Student: The target is a putative acetyltransferase from Silvimonas.

Target sequence: MKLVRTSADDLTALQACFFASVSVLAAADYTPEQRRAWVDLALNNAEDWRQKLATQFGWKAVENETVLGFILLVPQDNLVDWLYVAPAAANNGVATQLLRELERTARNLGMSQLETHASVTAQRFFARRGYEVVEQQVVEAGGSHLPRALMRKSLQ

Starting binder sequence: MTEEELRALLNVFRALFEPAKEGYSREEIRWGFKFLAKLHDKAFSEDDFEYFFKLAREKGLIR

In silico complex, binder last:
């Protein structure tokens, strides 16, 4: 498994990984309708994803030419924007490796903190990495409401 | 979609989902197929899904 910087050409591969992650790993915390709405929201925002991949700091975890995980740093917003791991690579330390690389880069850029909008599924992972809940949130997608939390970590 | 295209989509499905689960229901395979087809700018076709589902069964993905 290798960590590689992303480019805008990765859009389809990243969205496939995202779909697999939400469909399977989020099933314990989100209904089928919620997960469909979440997926549809991402598909409806494909140009936004392409622009972020072109302008922000992304990493993908690759094995046998398949993207098994990815993460995005948006430095101007102090934000971990995406973190997704495919079910096939779940529990293999991929999310930890991606976050460590992102945090190393954030520190090298002189950033003092990071925030993320963590799904219910991801909150335990971020808490183990030193993030704390700041605010409970709900995102509307179609007719569904998606609970999540704003979480924050000091890098100093 | 051609048979080669459908096999390629199945390979993507397998790389992402195996071995995460002992198998998937027909509806789970259908949702996965519909999503992957849309990502590749292909319209959903019931005939394409039936062929995809047949391939998934042959690879042991169905529960």
């Amino acid at each position: 498994m290798k960590l590689v910087r992303t480019s805008a050409d990765d859009l389809t591969a990243l969205q496939a990984c995202f779909f697999a992650s939400v469909s399977v790993l989020a099933a314990a915390d989100y209904t089928p309708e919620q997960r469909r709405a979440w997926v549809d929201l991402a598909l409806n925002n494909a140009e936004d994803w392409r622009q972020k991949l072109a302008t922000q700091f992304g990493w993908k975890a690759v094995e046998n030419e398949t993207v098994l995980g990815f993460i995005l740093l948006v430095p101007q917003d102090n934000l971990v924007d995406w973190l997704y791991v495919a079910p096939a690579a779940a529990n293999n330390g991929v999310a930890t490796q991606l976050l460590r690389e992102l945090e190393r880069t954030a520190r090298n850029l002189g950033m003092s903190q990071l925030e993320t909008h963590a799904s219910v599924t991801a909150q335990r992972f971020f808490a183990r990495r030193g993030y704390e809940v700041v605010e409970q949130q709900v995102v509307e997608a179609g007719g569904s409401h998606l609970p999540r939390a704003l979480m924050r970590k000091s890098l100093q | 979609m051609t048979e080669e295209e459908l096999r390629a989509l199945l390979n993507v499905f397998r790389a992402l989902f195996e071995p995460a689960k002992e198998g998937y229901s027909r509806e789970e395979i259908r949702w996965g197929f519909k999503f992957l087809a849309k990502l590749h700018d292909k319209a959903f076709s019931e005939d394409d899904f039936e062929y995809f589902f047949k391939l998934a069964r042959e690879k042991g993905l169905i529960r």

Tutor: All the structures and binding effects here are computed predictions, not measurements.

Student: What does the first round's substitution, K38R in the binder's second helix, do?

Tutor: It is predicted to leave binding about the same. Lysine and arginine both rest against target L43, plausibly through their similar hydrocarbon stems. The starting design remains the baseline, the best design so far, on which each round builds.

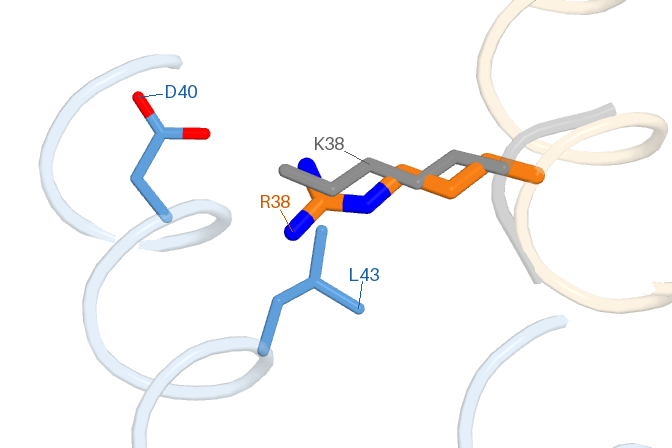
K38R is shown with the old side chain in gray, the new one in orange, and target D40 and L43 in blue. Here and below, any dashes link polar atoms that lie close in one sampled model; the discussion ignores those that don't recur across predictions.

Student: What about F35W, in the same helix?

Tutor: It is expected to hurt, so F35 stays. The phenylalanine sits against target Q15, F19, V39 and L43, a largely hydrophobic patch. With tryptophan, the binder cannot be placed reliably, perhaps because the larger ring does not fit.

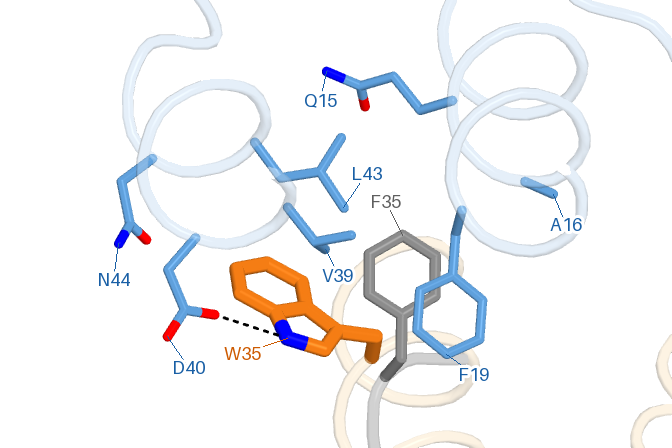
F35W is shown with target Q15, F19, V39 and L43.

Student: And L39Y, one turn along?

Tutor: That variant is predicted to bind far more weakly and is dropped. Binder L39 touches target Q15 and A16, while the tyrosine version has no dependable bound arrangement. A long, rigid ring may be too much this close to the target's helix.

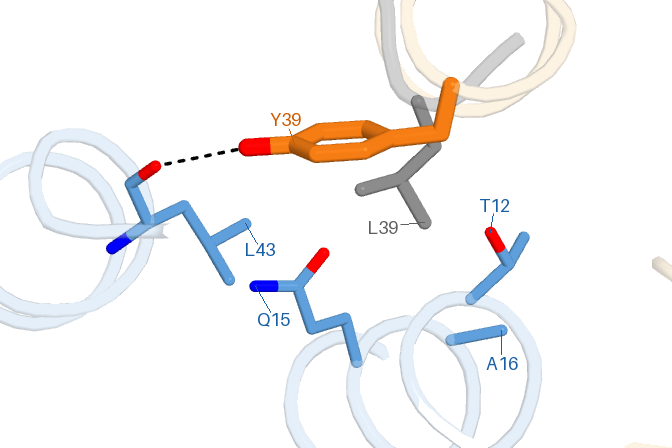
L39Y is shown with target T12, Q15, A16 and L43.

Student: How does F17T, in the binder's first helix, fare?

Tutor: It is predicted to weaken binding greatly, and the baseline stands. Binder F17 lies against target F19, A20 and V24. Short, branched threonine may cover that hydrophobic surface poorly, though its complex is too uncertain to show contacts.

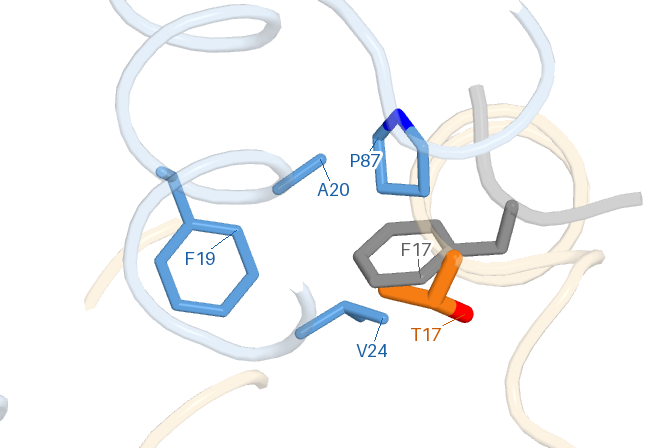
F17T is shown with target F19, A20, V24 and P87.

Student: What about F17H?

Tutor: This is expected to be a far stronger binder, and it becomes the baseline. Histidine keeps only target A20 from phenylalanine's partners, but contacts appear elsewhere: binder L16 with target A86, binder Y24 with target V24, and binder L39 with target T12. The smaller, more polar ring may let the surrounding interface settle closer.

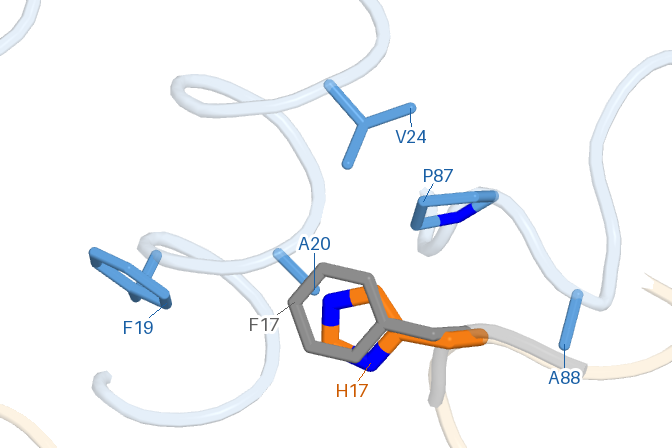
F17H is shown with target F19, A20, V24, P87 and A88.

Student: With H17 in place, what does G32M in the second helix do?

Tutor: It is expected to hurt badly, so glycine stays. Binder G32 only grazes target F19. Methionine makes fuller contact with it, but binder L39 loses target T12. The added bulk may hold the helix away from the target.

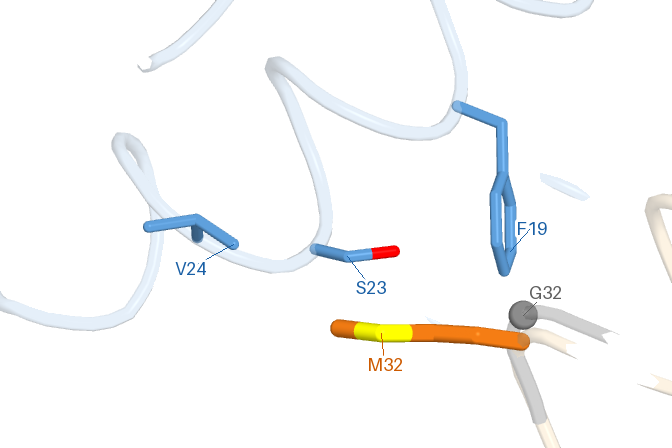
G32M is shown with target F19, S23 and V24.

Student: How about L39I?

Tutor: It is predicted to strengthen binding, making F17H/L39I the baseline. Isoleucine meets target T12, Q15 and A16 just as leucine does, so the contacts alone do not explain the gain. Branching nearer the backbone may simply fit this surface better.

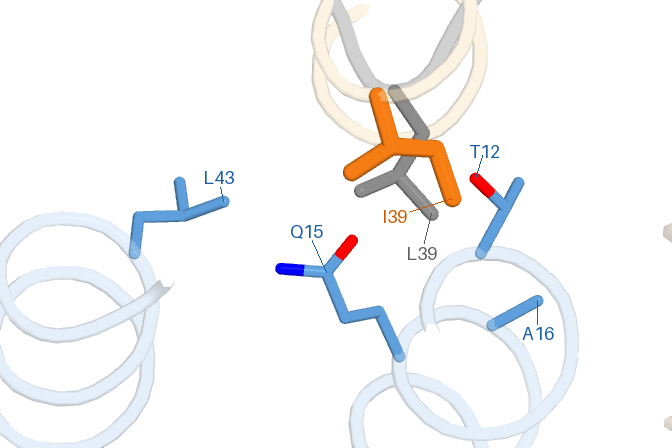
L39I is shown with target T12, Q15, A16 and L43.

Student: And A37V, also in the second helix?

Tutor: Predicted binding is essentially unchanged, and so the baseline keeps alanine. Neither side chain makes lasting contact with the target, which probably leaves valine's extra hydrophobic surface unused.

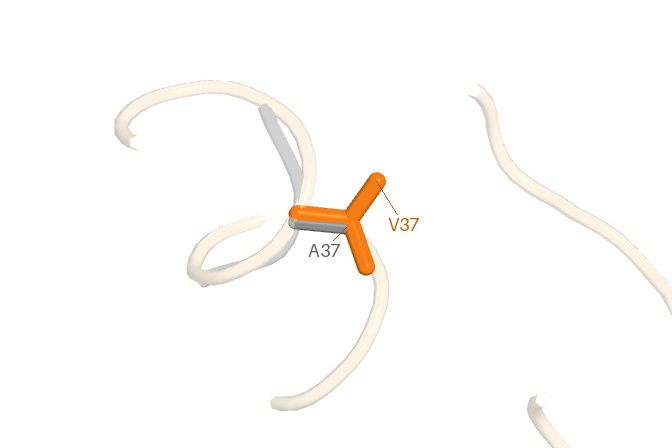
A37V is shown with no target residue close enough to draw.

Student: What happens with D41G, in the loop after that helix?

Tutor: By the model, it is about as likely to bind as the baseline, and it is not carried forward. It removes a negative charge and frees the backbone, but neither residue steadily engages the target.

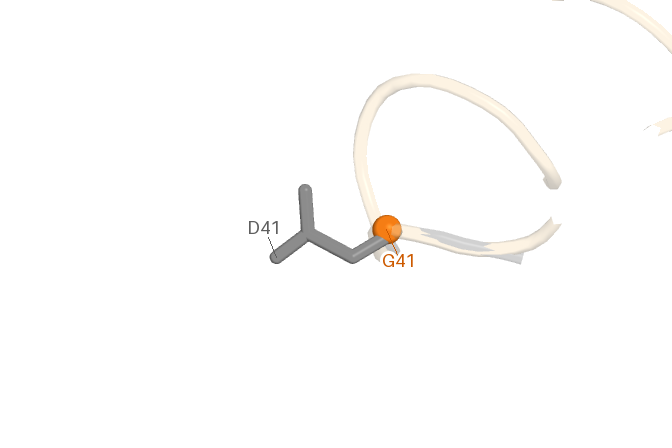
D41G is shown with no target residue within drawing range.

Student: What does H17E do?

Tutor: It is predicted to weaken binding sharply, so H17 stays. Histidine rests on target A20, whereas the glutamate variant finds no reliable placement. A negative charge is probably costly to bury against this nonpolar surface.

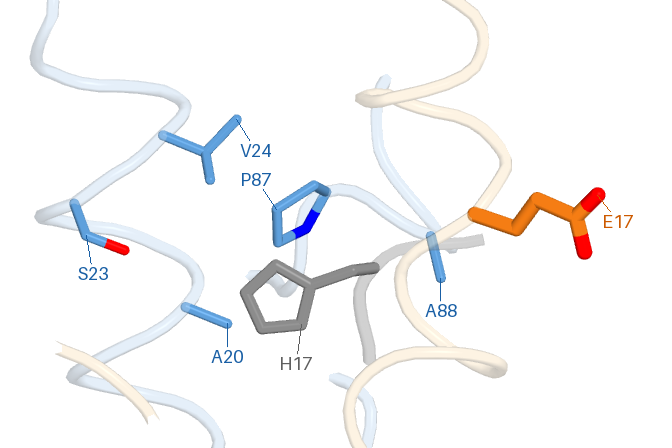
H17E is laid onto the earlier design's pose, with target A20, S23, V24, P87 and A88.

Student: And H17Y?

Tutor: This variant is expected to be a much weaker binder and is set aside. Tyrosine keeps target A20, reaches target V24 and forms a hydrogen bond to target S23, but binder Y24 loses its own contact with target V24. The larger ring may displace that loop residue, at a cost the hydrogen bond does not repay.

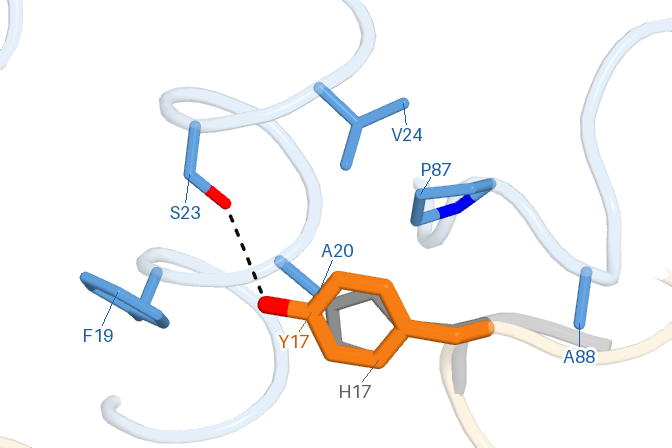
H17Y is shown with target F19, A20, S23 and V24.

Student: How does F35S turn out?

Tutor: It is far less likely to bind, by the model, and is not kept. Serine touches target F19 but gives up target Q15, V39 and L43, and the binder shifts. Binder W31 gains a hydrogen bond to target D40, and binder L36 and I39 reach target F19. Meanwhile, binder A15 and L16 lose target T66, and L16 also loses target C17. The binder seems to fill the ring's vacancy at the expense of its first helix.

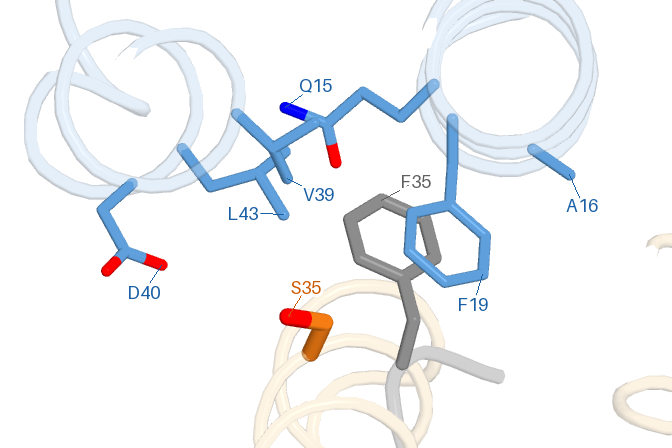
F35S is shown with target Q15, F19, V39, D40 and L43.

Student: What about H17V?

Tutor: Much weaker binding is predicted, so the baseline holds. Where histidine sits against target A20, valine only brushes target A20, P87 and A88. As with threonine, a short branched side chain seems a poor replacement for a flat ring.

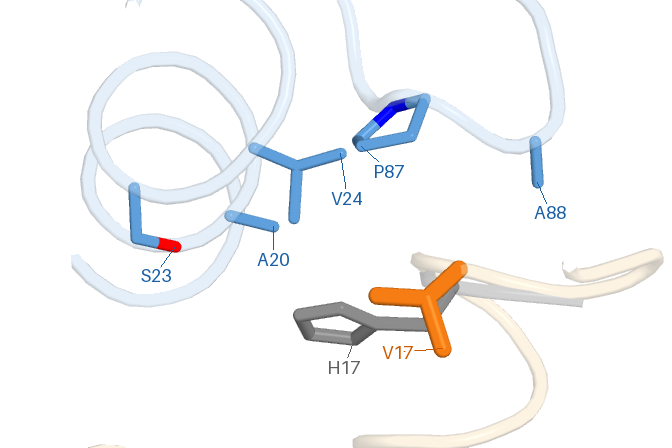
H17V is shown with target A20, S23, V24, P87 and A88.

Student: And F35V?

Tutor: It is expected to hurt severely, and F35 stays. Valine keeps target F19 and V39 but misses target Q15 and L43. Binder H17 and L36 pick up target F19, and binder I39 picks up target L43, yet binder A15 and L16 lose the same contacts as with serine. Hydrophobicity without phenylalanine's reach appears insufficient.

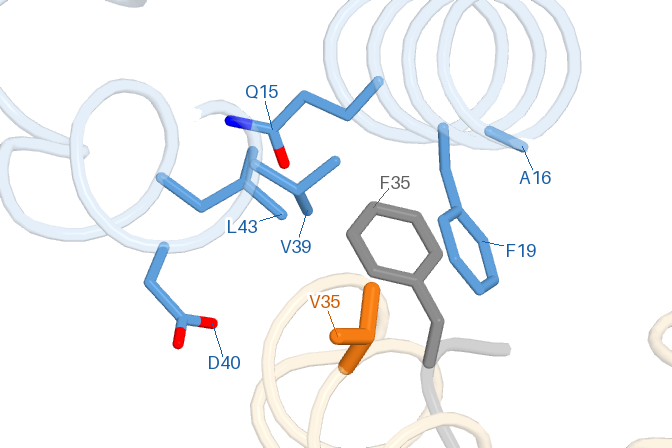
F35V is shown with target Q15, F19, V39 and L43.

Student: What does A15W, in the first helix, do?

Tutor: The variant is predicted to bind far more weakly and is dropped. Binder A15 lies against target T66, on a strand, while tryptophan leaves the complex uncertain. A space that suits a methyl group may not admit a double ring.

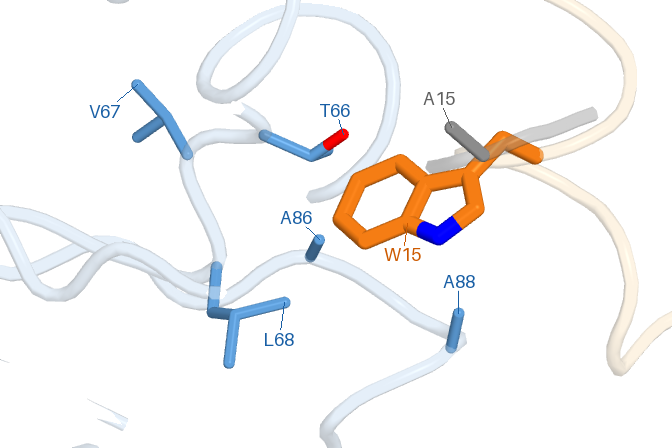
A15W is shown with target T66, V67, L68, A86 and A88.

Student: How about P19Y, in the loop after the first helix?

Tutor: By the model, it is much less likely to bind, so proline stays. Binder P19 has no persistent target contact in the baseline, and the variant cannot be placed with confidence, so contacts do not explain this. Proline's rigidity may help shape the loop.

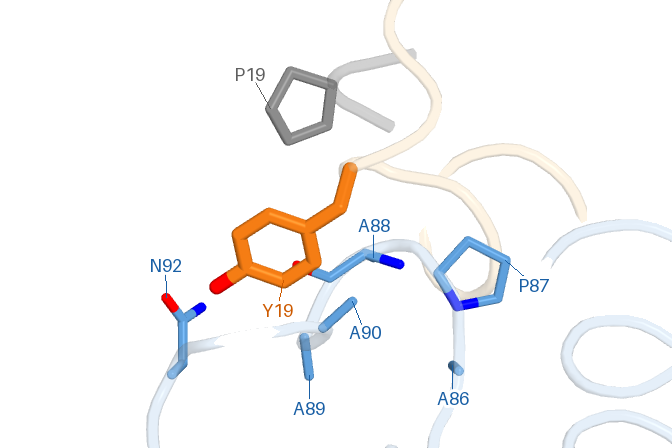
P19Y is laid onto the earlier design's pose, with target A86, P87, A88, A89, A90 and N92.

Student: Which design is best overall?

Tutor: F17H/L39I, which is predicted to bind far more tightly than the start, with a confidently modelled interface.

Final binder sequence: MTEEELRALLNVFRALHEPAKEGYSREEIRWGFKFLAKIHDKAFSEDDFEYFFKLAREKGLIR

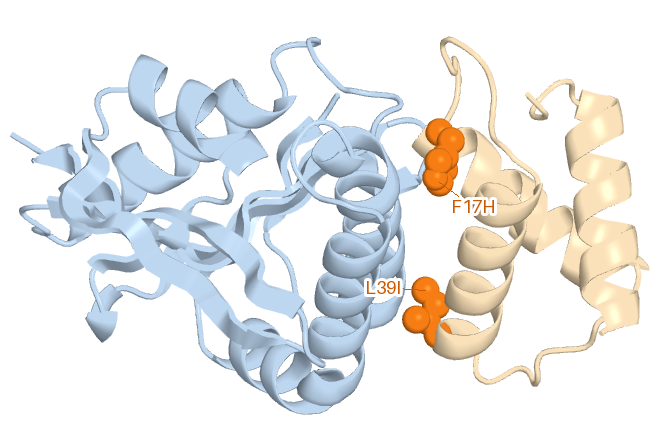
The whole final complex is shown with the target in pale blue, the binder in pale orange, and the F17H/L39I side chains as orange spheres.

Student: So what does this target want from a binder?

Tutor: The predictions favor a mostly hydrophobic interface of closely sized side chains. In the first helix, binder A15 meets target T66, while binder L16 touches target A16, C17, A20, T66 and A86 and forms a backbone-to-backbone hydrogen bond with target A88. In the second, binder W31 covers target F19, S23, R35, R36 and V39, and binder E27 forms a salt bridge with target R36. Binder Y24 and H40 touch target V24 and T12, respectively. Of these binder residues, only A15 is ever substituted, so the others' roles rest on modelled contacts alone.

Among the binder residues compared, the predictions favor small alanine at 15, histidine's compact ring at 17, phenylalanine at 35 and isoleucine at 39, with proline kept at 19 and glycine at 32. They argue against added bulk at 15, 32 or 39, larger or smaller replacements at 35, and acidic, short branched or larger aromatic side chains at 17. The substitutions at 37, 38 and 41 make little predicted difference, and a new contact is no sign of improvement when others are lost to make it.